# Fitting a minibinder to a polyketide cyclase

The target is a polyketide cyclase from an unclassified Bacteroidota bacterium, possibly one domain of a larger protein. Its binding site poses a mixed chemical problem: helices, strands and loops supply a broad hydrophobic surface, bordered by lysines and glutamates. A binder has to cover the greasy part without crowding it or stranding charges away from water.

Target sequence: MIIESKIGKILRPAEEIYNILSDFRKIGPLLPKEYVKDVTITQDTCSFTAEGAGNMEIKIVNRNPFALIKYTSGSSVPVPFFFWVQLKEAVPGDTRLKLTLKAEIPKMMEFIVKSKIEKALNELVDKISAMQ

Starting binder, with 63 residues and three helices: SPIANSPFGGLLIALLLLYAVYDYEVAVNGSSNVRARLLRRLEANDKKDRRYDSGEDDDFFRQ

The predicted pose of the binder on its target:
């Protein structure tokens, strides 16, 4: 199952957005601290324990500078996914953003889970667009 | 929701939902090879992955 966000519009160069999103040392401090603990961060990886769940690990597996970042689940954790950040400057300093999550969801849960994930991705677009 | 109002809270919500799906799969099918099975299913539709893997998806940015 593939879930796409809305298209974000950000009045910043794609390079600035890419440099933040492609570096977990910049993203990790932005995770909701009340809900995560035991956070371990490198440039390419982020591992933590989520409140009410288990260990989670996200790693970057592909980069196309200023245009694409691809993430996946770490091999030590049971939840497989792919996540894409796509960026394109419409004109210099005016960037379009889209987020895409690919994950395996049982068909009987697909309707409910897809809607909730889509909402979560749309909220993430809004937060990225508001970054200073 | 309090999580969604936090910076990058939407990412955490998405991951928590995936973790809940994993727990359901274990409860229904047992723990043996669940990750490997889910990973094989995840990789089954390569055409959509190529669209996102290229970083050039002009159809979505024409809006």
């Amino acid at each position: 199952m593939i879930i796409e966000s809305k298209i974000g519009k950000i009045l910043r160069p794609a390079e600035e957005i890419y440099n933040i999103l492609s570096d977990f040392r910049k993203i990790g401090p932005l995770l909701p601290k009340e809900y995560v603990k035991d956070v371990t961060i490198t440039q390419d990886t982020c591992s933590f324990t989520a409140e009410g769940a288990g260990n989670m690990e996200i790693k970057i597996v592909n980069r196309n500078p200023f245009a694409l970042i691809k993430y996946t689940s770490g091999s030590s954790v049971p939840v497989p996914f792919f996540f894409w950040v796509q960026l394109k400057e419409a004109v210099p300093g005016d960037t379009r953003l889209k987020l895409t999550l690919k994950a395996e969801i049982p068909k009987m849960m697909e309707f409910i889970v897809k809607s909730k994930i889509e909402k979560a991705l749309n909220e993430l677009v809004d937060k990225i667009s508001a970054m200073q | 929701s309090p999580i969604a109002n936090s910076p990058f809270g939407g990412l955490l919500i998405a991951l928590l939902l995936l973790y809940a799906v994993y727990d359901y799969e274990v409860a229904v099918n047992g723990s043996s090879n669940v990750r490997a099975r889910l990973l094989r299913r995840l990789e089954a539709n390569d055409k959509k992955d190529r669209r996102y893997d290229s970083g050039e998806d002009d159809d979505f940015f024409r809006q």

Every structure and outcome here is computed, and none has been measured in the lab. Each variant is built on the best design so far and compared with it. Substitutions always refer to the binder.

## 1. V21Y + Y52F

Could V21Y + Y52F boost binding?

Prediction: No, binding likely falls sharply.

Binder V21, in helix 1, sits against target I105, P106 and V113, while Y52, in helix 3, hydrogen-bonds to target E4. Tyrosine may crowd the first spot, and phenylalanine lacks the hydroxyl for the second. The variant has no reliable modelled placement, so neither idea can be checked.

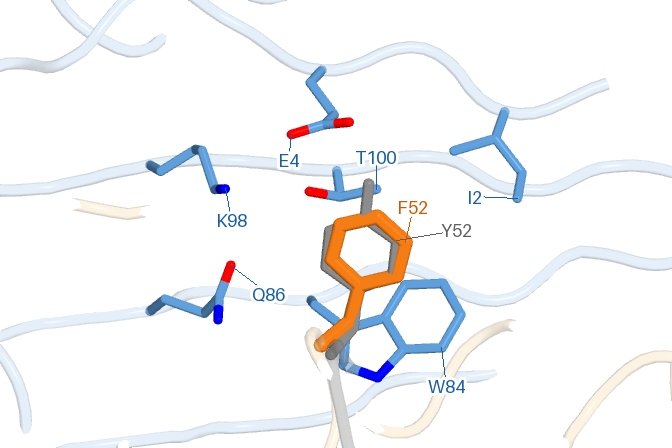
Y52F near target E4, W84 and T100, with the old side chain gray, the new one orange and target residues blue, as in all close-ups. Throughout, dashed lines are the polar contacts of just the one model drawn; the text counts only contacts that most of the models share.

## 2. L39S + D57T

Does L39S + D57T help or hurt?

Prediction: Neither, to any clear degree.

In helix 2, serine only grazes target P80, which leucine covered. Loop residue 57 loses its salt bridge to target K98, while binder R41 gains one to target E104. The lost contacts look dispensable or compensated.

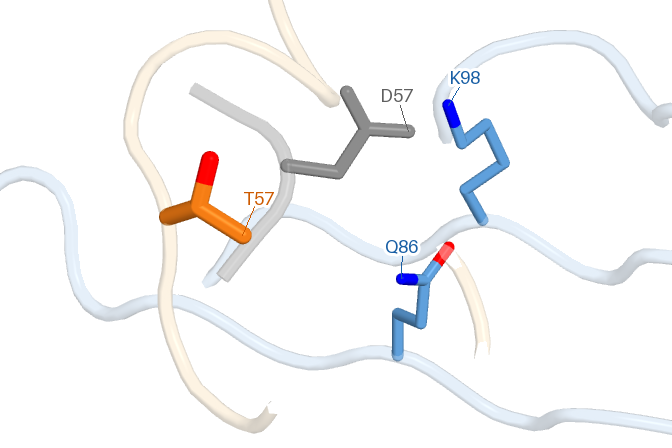
D57T beside target Q86 and K98.

## 3. P7V + V21L

How would affinity compare with P7V + V21L?

Prediction: Much lower.

Binder P7 rests on target L30 from the opening loop, and valine would relax its backbone constraint. Again, no dependable complex emerges. Both enlargements of V21 coincide with this result, suggesting a tight space, though neither was tried alone.

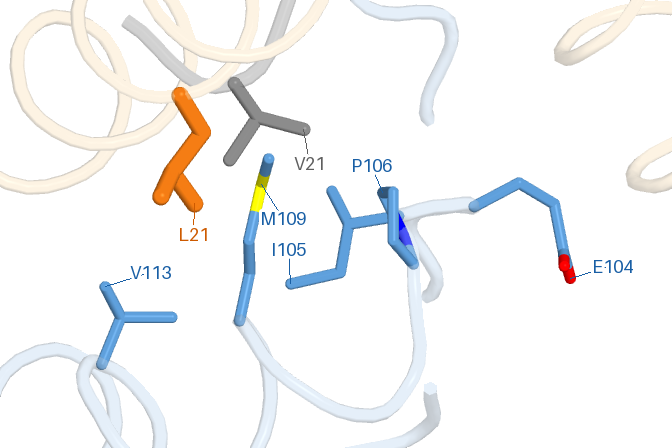
V21L among target I105, P106, M109 and V113.

## 4. Y19G + F60L

Does Y19G + F60L hold the target more firmly?

Prediction: No, about as firmly.

Glycine gives up the tyrosine's helix 1 packing against target A53, G54, M56 and P78. In the binder's tail, L60 keeps target I7 and K98 and adds neighbors including Q86 and R96. That gain may offset the loss, or Y19 may matter less than it appears to.

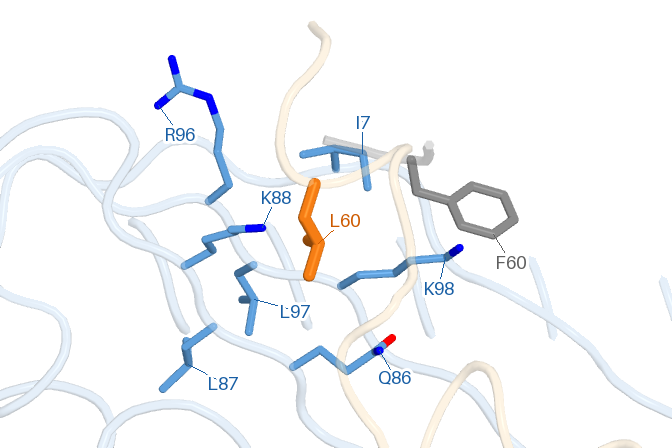
F60L near target I7, R96 and K98, with the old binder overlaid on the new pose.

## 5. F60M + F61D

Could F60M + F61D strengthen binding?

Prediction: No, it likely stays level.

Methionine leaves target I7 and spreads along Q86, L87 and R96. Aspartate trades the ring's contact with target R96 for a salt bridge to K88. The tail seems to accept varied chemistry.

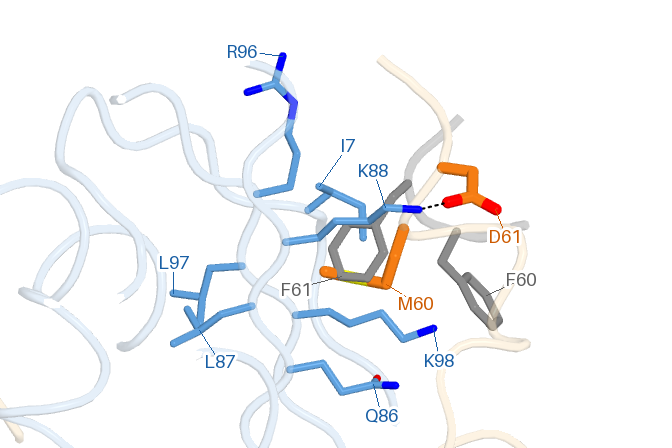
F60M + F61D beside target K88, R96 and K98.

## 6. A14S + R51Y

Is A14S + R51Y a help or a hindrance?

Prediction: Neither.

Like alanine, S14 in helix 1 only brushes target L101, I117 and A120. Replacing R51 in helix 3 removes a positive charge near target K98, but tyrosine finds no lasting partner.

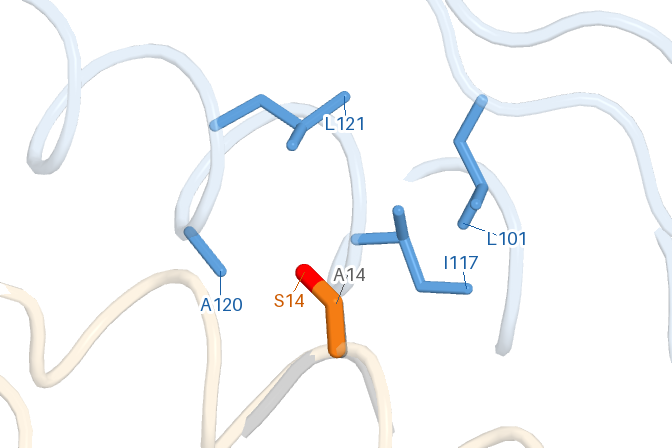
A14S facing target L101, I117, A120 and L121.

## 7. L11A + A14G

What happens to affinity with L11A + A14G?

Prediction: It drops.

Binder L11 lightly touched target I58 and L124; now both shortened helix 1 residues lose steady contact. Empty hydrophobic space could be the cost, as could glycine's tendency to destabilize helices.

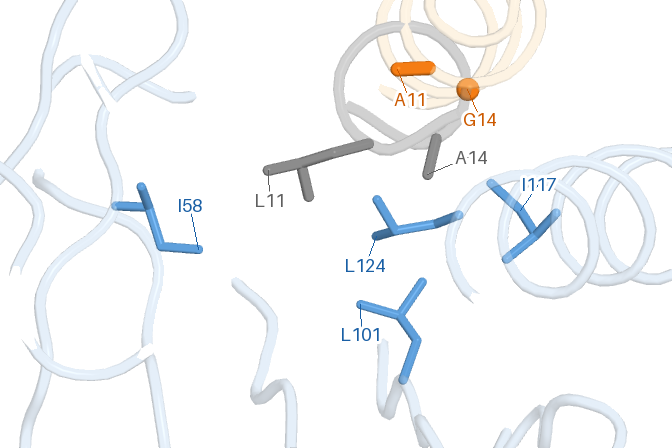
L11A + A14G near target I58, L101, I117 and L124.

## 8. P7F + E43V

Is the grip firmer with P7F + E43V?

Prediction: No, it is looser.

Binder F7 reaches a hydrophobic cluster including target L21, I27 and F83, and V43 in helix 2 picks up target F82. However, the opening loop shifts, losing its contacts with target P32 and Y35 and its backbone hydrogen bond to K127. That displacement may outweigh the new burial.

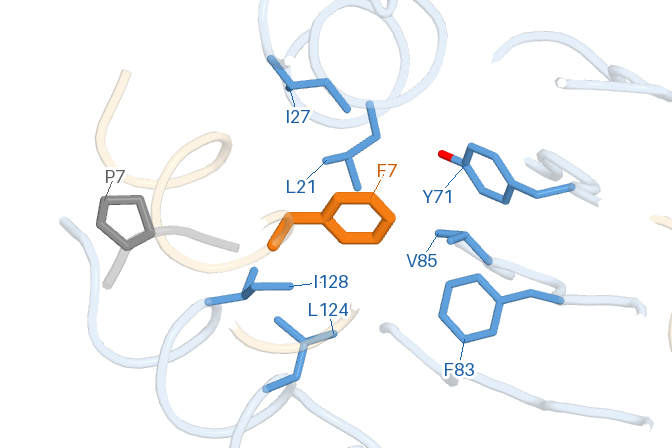
P7F among target L21, I27, Y71 and F83, with the old binder overlaid on the new pose.

## 9. A14I + Y52R

Could A14I + Y52R enhance binding?

Prediction: Yes, it likely does.

Isoleucine packs against target L101, A120 and L121, plausibly filling space that alanine left open. Arginine loses the tyrosine's hydrogen bond to target E4 but lies along W84, Q86 and T100. Their separate contributions are unknown, and both carry forward.

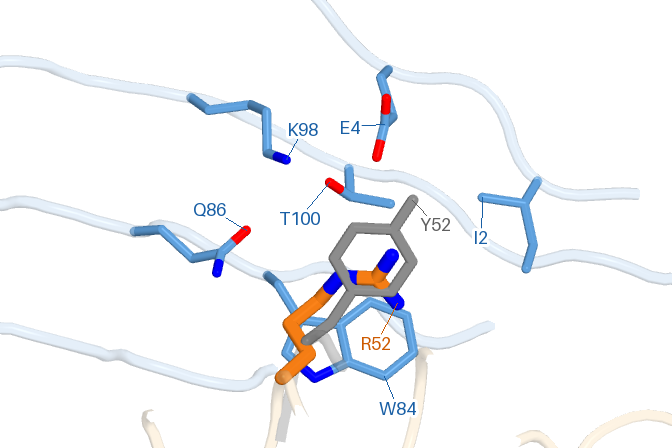
Y52R near target E4, W84, Q86 and T100.

## 10. L12D + Y22M

Does L12D + Y22M help or hurt?

Prediction: It hurts.

Binder L12, in helix 1, nestled among target P32, Y35, V36 and F48; aspartate only skims Y35. A carboxylate is probably ill suited to this oily patch. Further along the helix, M22 keeps target P78 but loses V79.

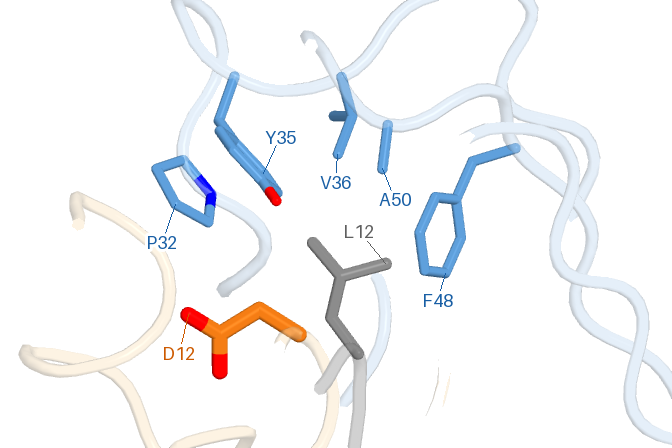
L12D near target P32, Y35, V36 and F48.

## 11. Y19Q + E25I + E43D + R52E

Where does Y19Q + E25I + E43D + R52E leave affinity?

Prediction: Lower than the best design so far.

Binder Q19 covers less than tyrosine, I25 still meets target P106, and D43 retreats from target F82. E52 keeps target W84, adding a backbone hydrogen bond, but loses Q86 and T100. A negative charge near target E4 may be unwelcome, though four substitutions blur the cause.

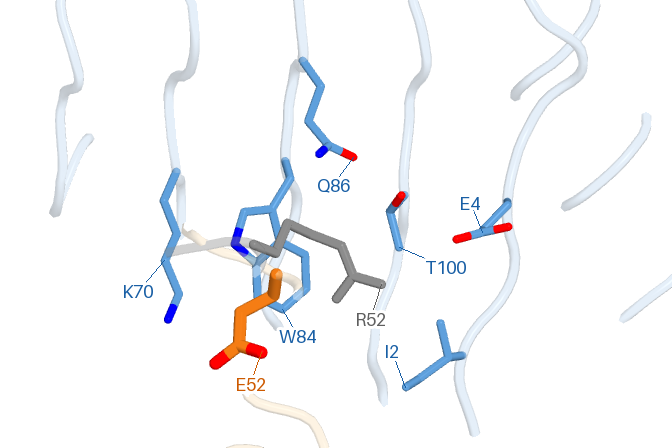
R52E near target E4, W84, Q86 and T100.

## 12. P7W + G9Y

Does P7W + G9Y bind more tightly?

Prediction: No, far less tightly.

Tryptophan enters the cluster that F7 reached and hydrogen-bonds to target Y71, while Y9 in helix 1 leans on target P32. The opening loop again loses its original contacts with target P32, Y35 and K127, suggesting that a large ring at position 7 displaces it.

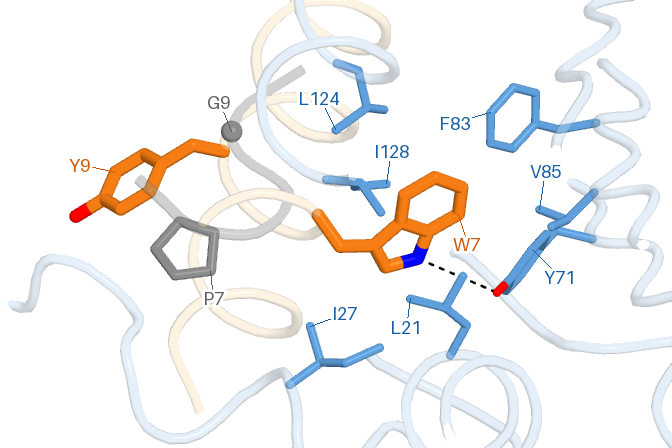
P7W + G9Y with target L21, I27, Y71 and F83, the old binder overlaid on the new pose.

## 13. L15F + L42A

Could L15F + L42A boost binding?

Prediction: No, it likely reduces it.

Binder F15, in helix 1, retains target M56, I58 and F81 and adds F48. In helix 2, A42 surrenders leucine's packing across target P80 to A103's two neighboring strands and its backbone hydrogen bond to K102. Losing this anchor is the likelier cause, although F15 could also crowd its site.

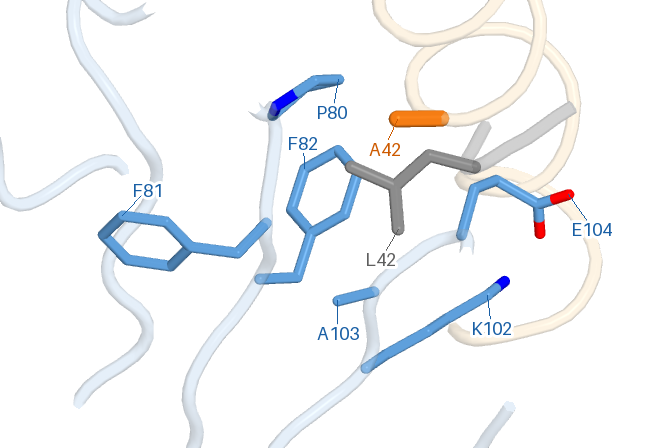
L42A near target P80, F81, F82 and K102.

## 14. L11F + L38M + K48E + D57Y

Is L11F + L38M + K48E + D57Y helpful or harmful?

Prediction: Helpful.

Binder F11 keeps target I58 and reaches F81 and F83, joining an aromatic cluster. M38, in helix 2, adds target E104 to its P80 contact. Position 48 still has no steady partner, and Y57 gives up polar bonds to target Q86 and K98. Better hydrophobic filling is a plausible but unisolated explanation. All four carry forward.

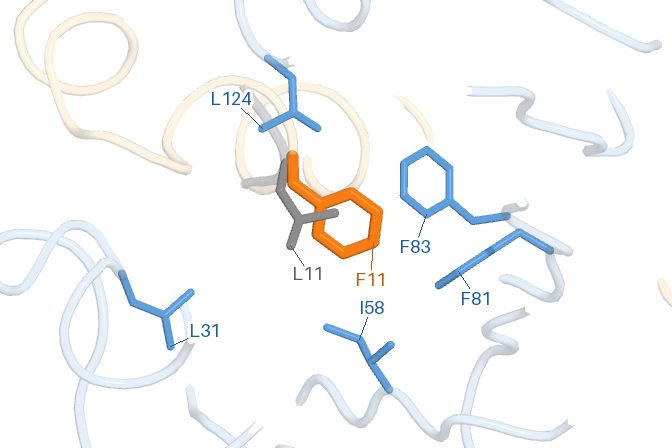
L11F among target I58, F81, F83 and L124.

## 15. L12M + L17F

How does affinity compare after L12M + L17F?

Prediction: It is lower.

Methionine keeps leucine's partners and adds target A50. In helix 1, position 17 moves from target K116 to V113, and binder I13 loses target A120. These modest shifts do not clearly explain the decline.

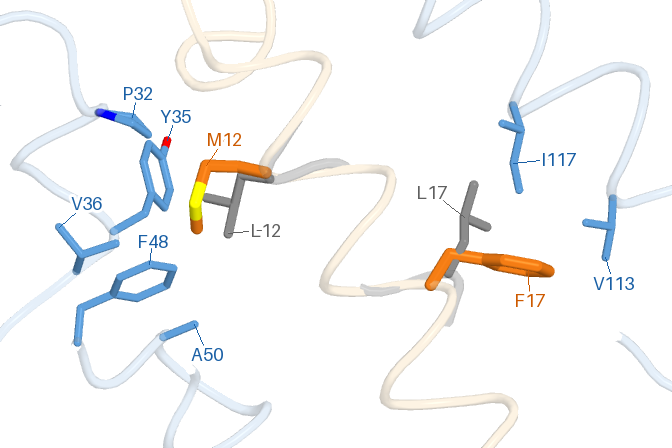
L12M + L17F near target V36, F48, A50 and V113.

## 16. L39M + R41E + D59P + F60L

Is the target held more firmly with L39M + R41E + D59P + F60L?

Prediction: No, about equally.

Binder M39 stays on target P80, while E41 replaces a salt bridge to target E104 with a like-charge pairing. P59 and L60 disengage, but binder D58 and F61 pick up target K98 and I7, respectively, perhaps compensating.

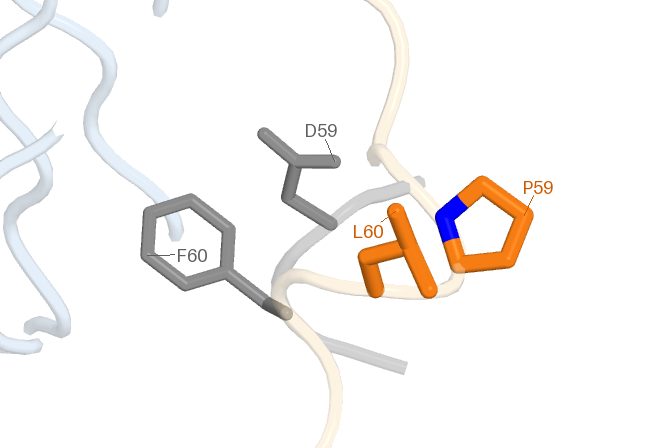
F60L + D59P, with the old binder overlaid on the new pose and no target residue near enough to draw.

## 17. S6I + R35S

Could S6I + R35S improve binding?

Prediction: No, it likely weakens it greatly.

Loop position 6 moves from target P32 to L30, binder N5 loses its bond to target K127, and binder F8 leaves target L21 and L124. In helix 2, S35 hydrogen-bonds to the backbone of target P78 instead of V77 and loses S75. Either disturbance could be responsible.

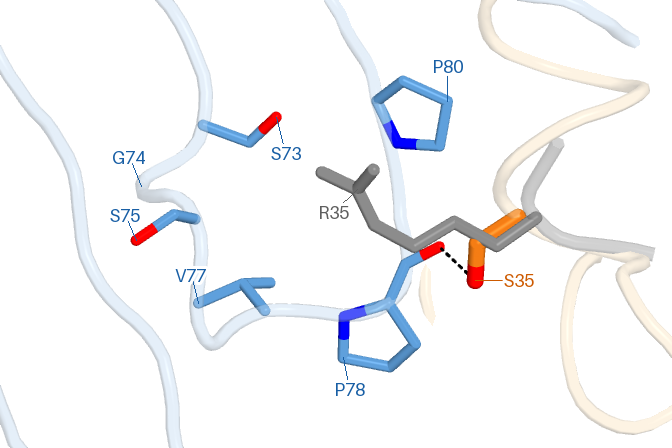
R35S beside target S75, V77 and P78.

## 18. S6Y + R41K

Does S6Y + R41K help or hurt?

Prediction: It helps.

Binder Y6 keeps target P32, adds Y35 and hydrogen-bonds to E34, so both ring and hydroxyl find partners. K41 still lies against target E104, without the salt bridge. The contacts point toward tyrosine as the source of the gain, but it was not tried alone. Both are kept.

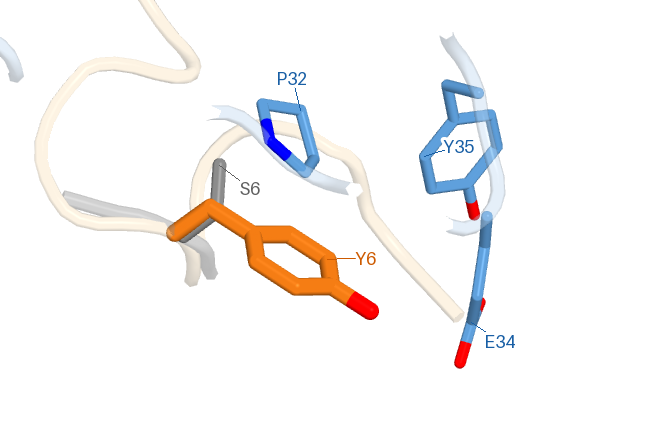
S6Y beside target P32, E34 and Y35.

## What this target wants

Variant 18 is the best design overall, predicted to bind far better than the start, with a confidently modelled interface. It carries S6Y + L11F + A14I + L38M + R41K + K48E + Y52R + D57Y.

Final sequence: SPIANYPFGGFLIILLLLYAVYDYEVAVNGSSNVRARMLRKLEANDKEDRRRDSGEYDDFFRQ

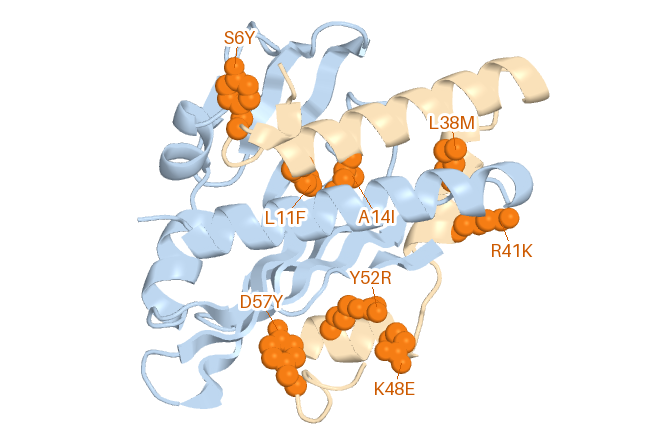
The final complex, with the target pale blue, the binder pale orange and side chains that differ from the start as orange spheres.

The predictions favor a well-filled hydrophobic face on binder helix 1: an aromatic at 11, a branched aliphatic at 14, leucines at 12, 15 and 17, and compact valine at 21. L18 completes that face, though it was never varied. In the opening loop, they favor tyrosine at 6 and proline at 7, with F8 buried and N5 bonded to target K127.

Elsewhere on the binder, the favored design keeps R35 on the target's backbone and L42 against target P80, F81 and F82. D49, R52 and D53 form salt bridges with target K102, E4 and K70, respectively. Positions 39, 41 and 51 and the tail appear tolerant.

Because substitutions always came in groups, the warnings are inferences. The predictions argue against large rings at 7, extra bulk at 21, negative charge at 12 or 52, and truncating 11, 35 or 42, or reducing 14 to glycine.